# Substitutions in a minibinder against a Streptomyces family I36 peptidase inhibitor

The surface covered by the binder was a patch of β-strands rich in aromatic side chains, bordered by loops and by leucines on a helix. It belonged to the target, a peptidase inhibitor of family I36 from an unclassified Streptomyces. The starting design was a helical minibinder of 82 residues.

Target sequence: MNRLKRVLAAGAASITLATGLLGAGAGSASAASEDCPVGAMCVYAEGLSGLNGKPTDIFWTRGVHKIHNKYNYHWVFNNQTDGWTASLCRGADGTGCDVPVQAGYLRWTDLTPINTIVLRP

Starting binder: QPPVSLAEVLPALEEFVAEVKEKLEDVEEYVKEIEEVLDEVEEAGPDKDSPKGRRALRKAMVKFIEEFPGTELTPAQVAILQ

Backbone model:
Amino acid sequence: MNRLKRVLAAGAASITLATGLLGAGAGSASAASEDCPVGAMCVYAEGLSGLNGKPTDIFWTRGVHKIHNKYNYHWVFNNQTDGWTASLCRGADGTGCDVPVQAGYLRWTDLTPINTIVLRP
Amino acid sequence: QPPVSLAEVLPALEEFVAEVKEKLEDVEEYVKEIEEVLDEVEEAGPDKDSPKGRRALRKAMVKFIEEFPGTELTPAQVAILQ
Repeated sequence: MNRLKRVLAAGAASITLATGLLGAGAGSASAASEDCPVGAMCVYAEGLSGLNGKPTDIFWTRGVHKIHNKYNYHWVFNNQTDGWTASLCRGADGTGCDVPVQAGYLRWTDLTPINTIVLRP
Repeated sequence: QPPVSLAEVLPALEEFVAEVKEKLEDVEEYVKEIEEVLDEVEEAGPDKDSPKGRRALRKAMVKFIEEFPGTELTPAQVAILQ
């Protein structure tokens, strides 16, 4: 317990551990991934509660995908397989790709400057 | 699906902590709230519903996300927000 409390004092590991324990029990049945198909990259509606709805955008194919009217913070979910990368890009032509989203992960990010999402193998 | 025990995840936590320490300048408040949640989960047991624990974790998760936007999280981790 003392060793575990010392680890928990570091902060972020505590959030991951507690979420993992409770999320493992609950998340196996109702994770956001059920509404974002396996193999796709998804964008959810603005705000933390956007995760409770279906994705507003779902992208499947390699290349540059334009997004429209996405302002402020959104959840995005890279549910692609085989380690495909997804990048949030400032340029309308798929340039300025400074914000990666790792395969299998969600990211809470400001989409205001983002005009395209680029999917690459 | 049996929940993962705290002892089973401890080594991965030590590695994760090393990666995020420089992000977490005001860690102490989060740690206190999370310790309270972990105590509630341990008391109730890993297989039991803990609505108070889920609400506290949701609050801590929201606070963390707001202070550290852009942190990547798994579907299981964000499930507490739903």

All structures and binding effects described here were computed, and none was measured.

At the start, binder helix 3 set Val62 against target Leu48, and Ile65 against target Trp75 and Trp108. The following loop made backbone hydrogen bonds with a target strand, from binder Gly70 to target Trp108 and from binder Leu73 to target Leu106. Binder helix 4 covered target Leu51, Trp75, Phe77 and Leu106. Each trial applied substitutions to the incumbent, meaning the best binder so far, and was compared with it.

## Trial 1: L57Y and E72T

L57Y with E72T was strongly disfavored by the calculation. Binder Leu57 had only grazed target Ala18, whereas Glu72 had hydrogen-bonded to target Gln102 and lain against target Tyr105 and Arg107. The variant could not be placed reliably. Threonine may have been too short to replace the glutamate, although the two substitutions were not separated.

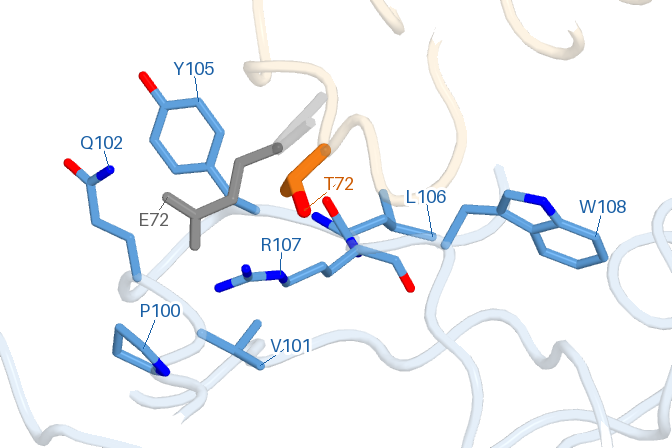
E72T near target Gln102, Tyr105 and Arg107, with the old side chain in gray, the new one in orange and target residues in blue. Dashes in these pictures mark polar contacts in a single prediction; some don't hold up in repeat predictions, and the text doesn't count them.

## Trial 2: I65V and P69M

With I65V and P69M, computed binding went down sharply. Binder Ile65 had touched both target Trp75 and Trp108, and binder Pro69 had rested on target Tyr73. No dependable complex emerged. Valine offers less nonpolar surface than isoleucine and methionine lacks proline's backbone restraint, so either could have loosened the fit.

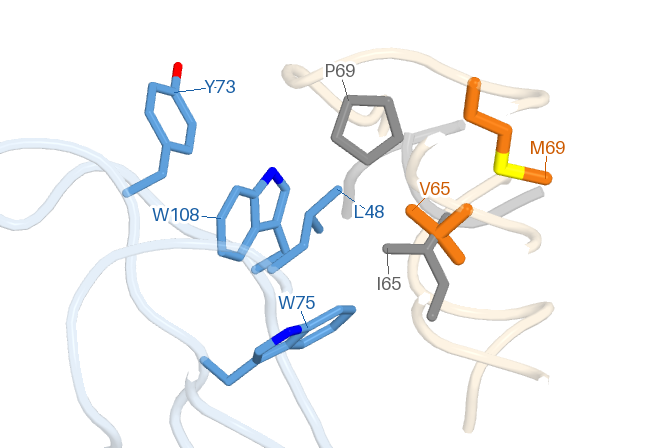
I65V and P69M with target Leu48, Tyr73, Trp75 and Trp108.

## Trial 3: L13M and I65H

The variant carrying L13M and I65H was expected to be a much weaker binder. Its position on the target was uncertain. Binder Leu13, in helix 1, had made no lasting contact, which pointed tentatively to position 65, where a polar histidine may have suited the target's tryptophans less than isoleucine did.

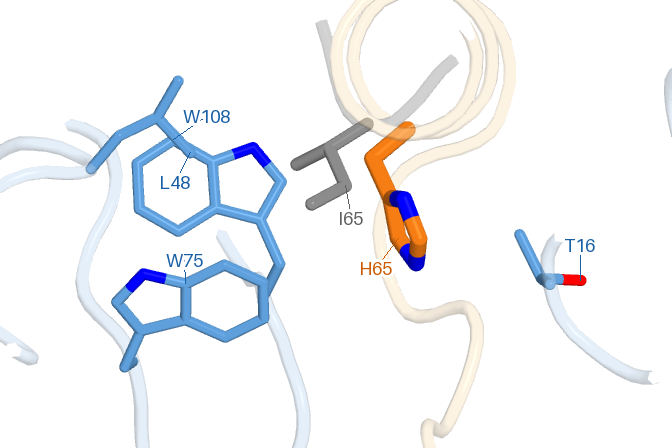
I65H with target Thr16, Leu48, Trp75 and Trp108.

## Trial 4: L24I, D26N and A76L

The predicted effect of L24I, D26N and A76L was strongly negative. None of the original residues had steadily engaged the target, and the variant had no trustworthy placement, so contacts did not explain the loss. Binder positions 24 and 26 lay in a loop, and position 76 in helix 4, where extra bulk might have disturbed neighboring interface residues.

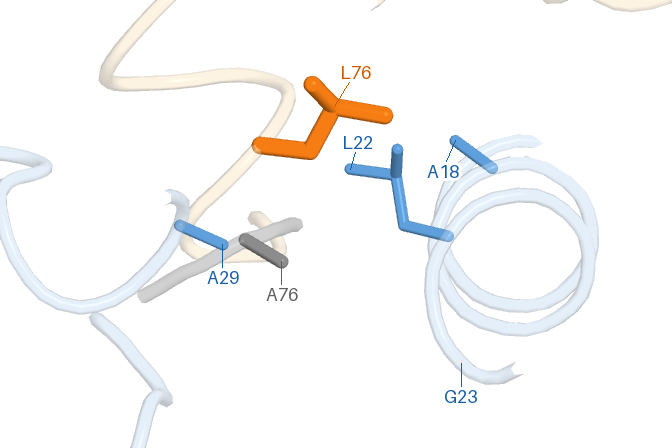
A76L with target Ala18, Leu22, Gly23 and Ala29.

## Trial 5: L38A and G70A

L38A and G70A together lowered computed binding greatly. Binder Leu38, in helix 2, had merely brushed target Leu17, while the Gly70 backbone had hydrogen-bonded to target Arg107 and Trp108. The new complex was unresolved. Glycine allows backbone angles that alanine resists, so strain in the binding loop was a plausible cause.

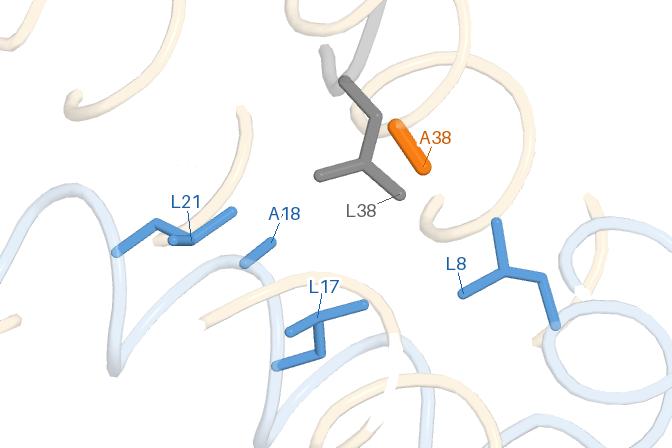
L38A with target Leu8, Leu17, Ala18 and Leu21.

## Trial 6: I65L and A76N

The calculation heavily disfavored I65L with A76N. Binder Ala76 had lacked a stable contact, while Ile65 had sat against the target's tryptophan pair, and no credible arrangement replaced the old one. Leucine matches isoleucine in size but branches differently, hinting that shape mattered at position 65. However, the other variant at position 76 had also fared poorly.

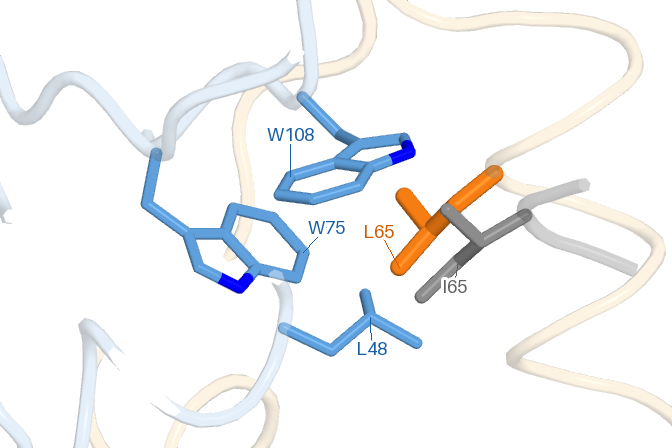
I65L with target Leu48, Trp75 and Trp108.

## Trial 7: F16L and L73F

With F16L and L73F, computed binding went up. Binder position 16, in helix 1, had no steady target partner before or after. Binder Phe73 kept the leucine's contact with target Trp75 and its backbone hydrogen bond to target Leu106, and an aromatic ring may have fitted the tryptophan better.

The binder also shifted. Its Glu72 gained a salt bridge to target Arg107 and contact with target Val101, but gave up hydrogen bonding to target Gln102. Binder Gly70 lost its hydrogen bond to target Arg107. Neither substitution was isolated, and both entered the new incumbent.

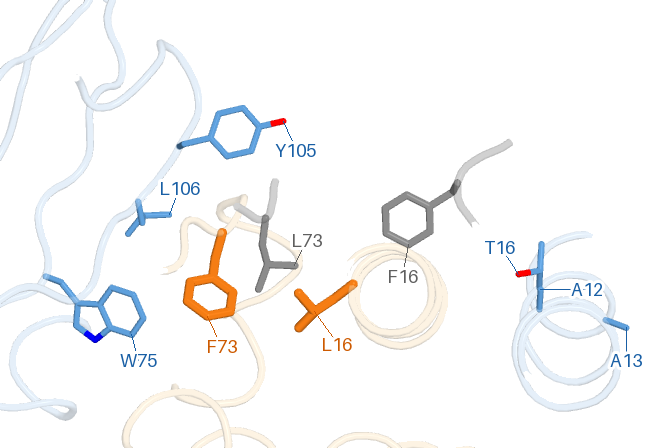
L73F and F16L with target Ala12, Ala13, Thr16, Trp75, Tyr105 and Leu106.

## Trial 8: E35D and L38W

E35D with L38W was disfavored by the calculation. In binder helix 2, position 35 had no persistent contact in either form, while Trp38 newly reached target Leu17. As the binder moved, its Glu72 regained a hydrogen bond to the target Gln102 backbone, but its Glu66 left target Leu48 and its Pro75 left target Ser33. The bulky ring may have gained its contact at the expense of the wider fit.

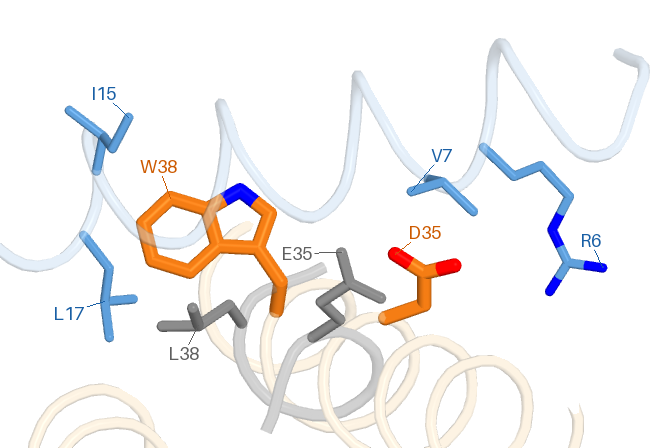
L38W and E35D with target Arg6, Val7, Ile15 and Leu17.

## Trial 9: I65V and F73L

Combining I65V with the reversion F73L had a large negative predicted effect. Both binder positions had leaned on target Trp75, with Ile65 also meeting target Trp108. The variant could not be located with confidence. Shrinking two side chains around the same tryptophan probably left it poorly covered.

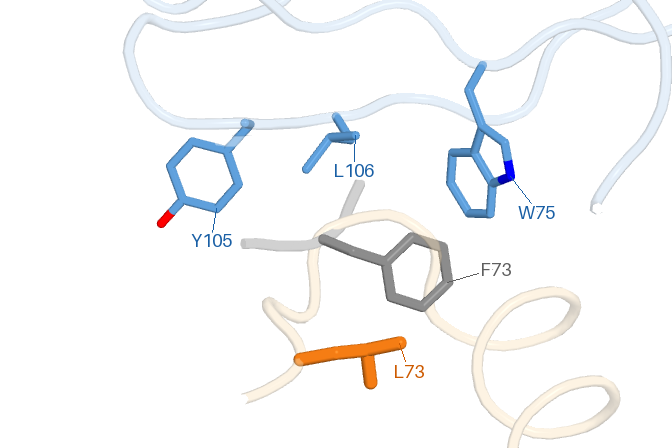
F73L with target Trp75, Tyr105 and Leu106.

## Trial 10: L38I and L81Y

L38I and L81Y gave what was expected to be a far weaker binder. Binder Leu38 had no regular partner in the incumbent, whereas Leu81, in helix 4, had pressed against target Trp75. No reliable binding geometry was found. A larger tyrosine with a polar tip may not have fitted the leucine's space.

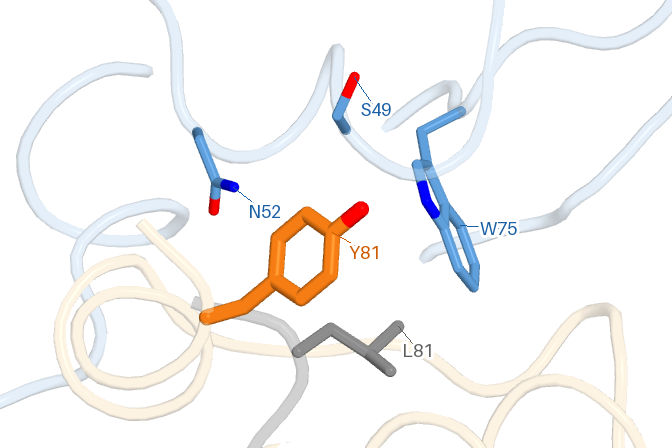
L81Y with target Ser49, Asn52 and Trp75.

## Trial 11: V62L and E66V

V62L with E66V left computed binding essentially unchanged, and the incumbent stayed. In binder helix 3, Leu62 met target Leu48 as valine had. Binder Glu66 had also lain against that leucine, but Val66 only skimmed it and target Trp108. A shift restored the hydrogen bond from binder Glu72 to the target Gln102 backbone. This edge of the interface appeared tolerant, unless opposing effects had canceled.

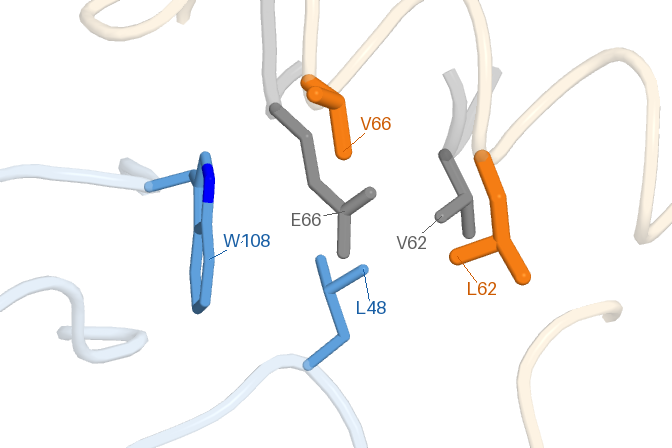
V62L and E66V with target Leu48 and Trp108.

## Trial 12: S5P, E25P and L38M

S5P, E25P and L38M were strongly favored by the calculation, and all were carried forward. None of these binder positions held a steady target contact before or after. The binder shifted and its Pro75 lost target Ser33, so contacts did not account for the gain. Prolines at loop positions 5 and 25 may have stiffened the binder, or Met38 may have settled helix 2.

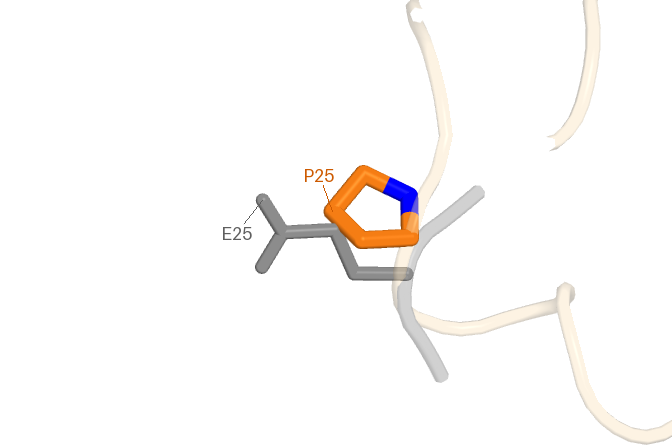
E25P, with no target residue close enough to be drawn.

## Trial 13: D26N and V41I

The predicted effect of D26N with V41I was positive, making this variant the incumbent. Binder Asp26 had been in marginal contact with target Leu4, which Asn26 did not maintain. Binder position 41, in helix 2, engaged the target in neither form. The binder moved, but the contacts offered no clear explanation. D26N had also been part of trial 4, so it was evidently not harmful in every setting.

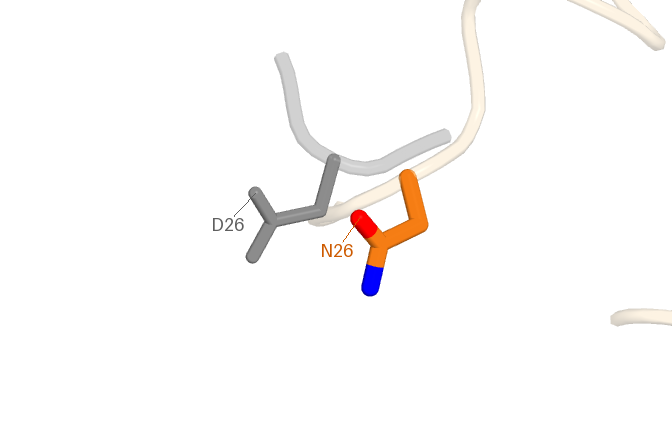
D26N, with no target residue within drawing range.

## Trial 14: D39S and T74I

Computed binding held roughly level after D39S and T74I, and neither was kept. In binder helix 2, Ser39 lost the aspartate's faint contacts with target Asn2 and Arg3. In the binding loop, Ile74 retained the threonine's contact with target Tyr105 and added target Gly20 as the binder repositioned. The extra nonpolar contact brought no net predicted benefit in this pairing.

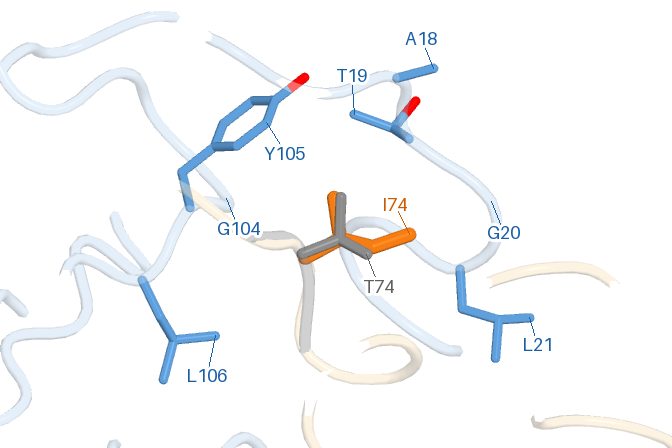
T74I with target Gly20, Gly104, Tyr105 and Leu106.

## Trial 15: E35N, E43L and T71G

The variant with E35N, E43L and T71G was expected to be a weaker binder. In the incumbent, binder Glu35 lay against target Arg3 in a salt bridge, and neutral Asn35 lost that interaction. Binder position 43, also in helix 2, remained without a steady partner.

Binder Thr71 had lightly touched target Leu106, Arg107 and Trp108, whereas Gly71 formed a backbone hydrogen bond with that tryptophan in the shifted complex. The lost charge pair, or a more flexible loop, may have outweighed the new bond.

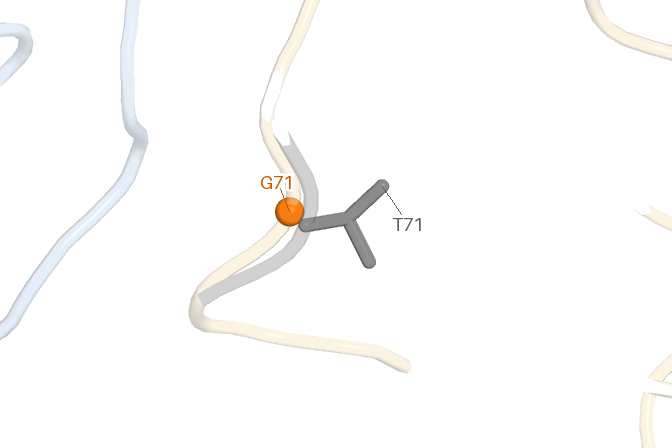
T71G, with no target residue near enough to be shown.

## Trial 16: E35R and E66S

E35R and E66S sent computed binding steeply down. Binder Glu35 had paired with target Arg3, and binder Glu66 had rested on target Leu48. The variant's placement was too uncertain to yield contacts. Repulsion between the two arginines was a reasonable inference, especially as valine had been tolerated at position 66 in trial 11, though the smaller, polar serine could also have contributed.

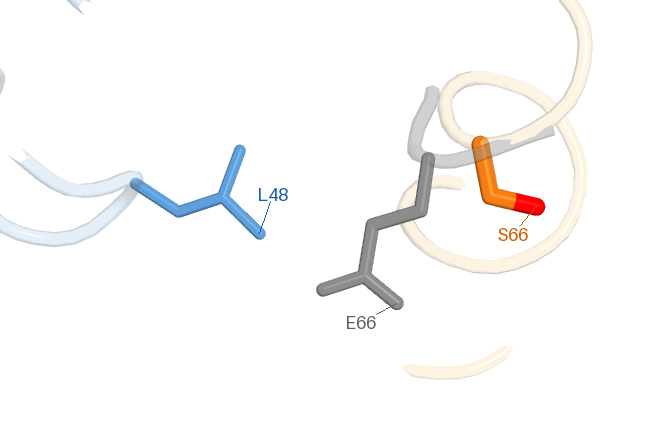
E66S with target Leu48.

## The final design

The best design was the incumbent established in trial 13, carrying S5P, F16L, E25P, D26N, L38M, V41I and L73F. It was expected to be a much stronger binder than the start, and its interface was predicted with confidence.

Final binder: QPPVPLAEVLPALEELVAEVKEKLPNVEEYVKEIEEVMDEIEEAGPDKDSPKGRRALRKAMVKFIEEFPGTEFTPAQVAILQ

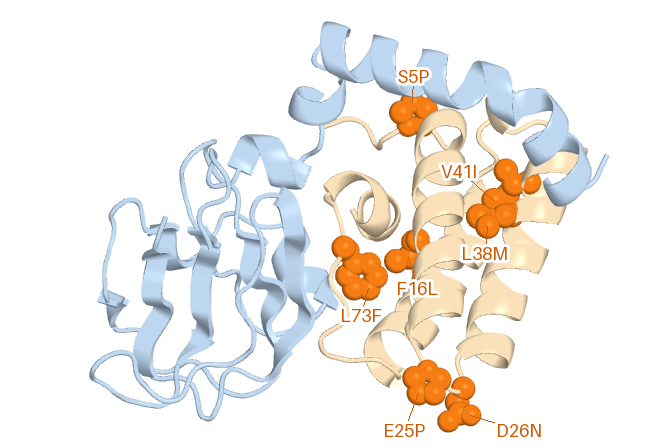
The whole final complex, with the target in pale blue, the binder in pale orange and side chains that differ from the start as orange spheres.

## What this target wants from a binder

The predictions favored a close hydrophobic fit around target Trp75, supplied by a β-branched Ile65, an aromatic Phe73 and aliphatic Val78 and Leu81 on the binder. Around this center, binder Pro69 covered target Tyr73, and binder Pro75 covered target Phe77 and Leu106. Binder Val62 and Glu66 met target Leu48 and, like Thr74 against target Tyr105, accepted nonpolar replacements in the combinations tried.

The favored designs also kept backbone hydrogen bonds from binder Gly70 and Phe73 to target Trp108 and Leu106, while binder Gln82 bonded to the target Leu51 backbone. In the final model, acidic binder side chains faced the target's arginines: Glu72 with Arg107, Glu35 with Arg3 and Glu42 with Arg6.

The calculation disfavored variants that reshaped binder Ile65, replaced Pro69 or Gly70, enlarged Ala76 or Leu81, or removed the negative charge at position 35 or 72. These changes always came with others, so each warning remained an inference. The largest predicted gain came from two loop prolines and a helix methionine, none in steady contact with the target, suggesting that the scaffold behind the interface also mattered.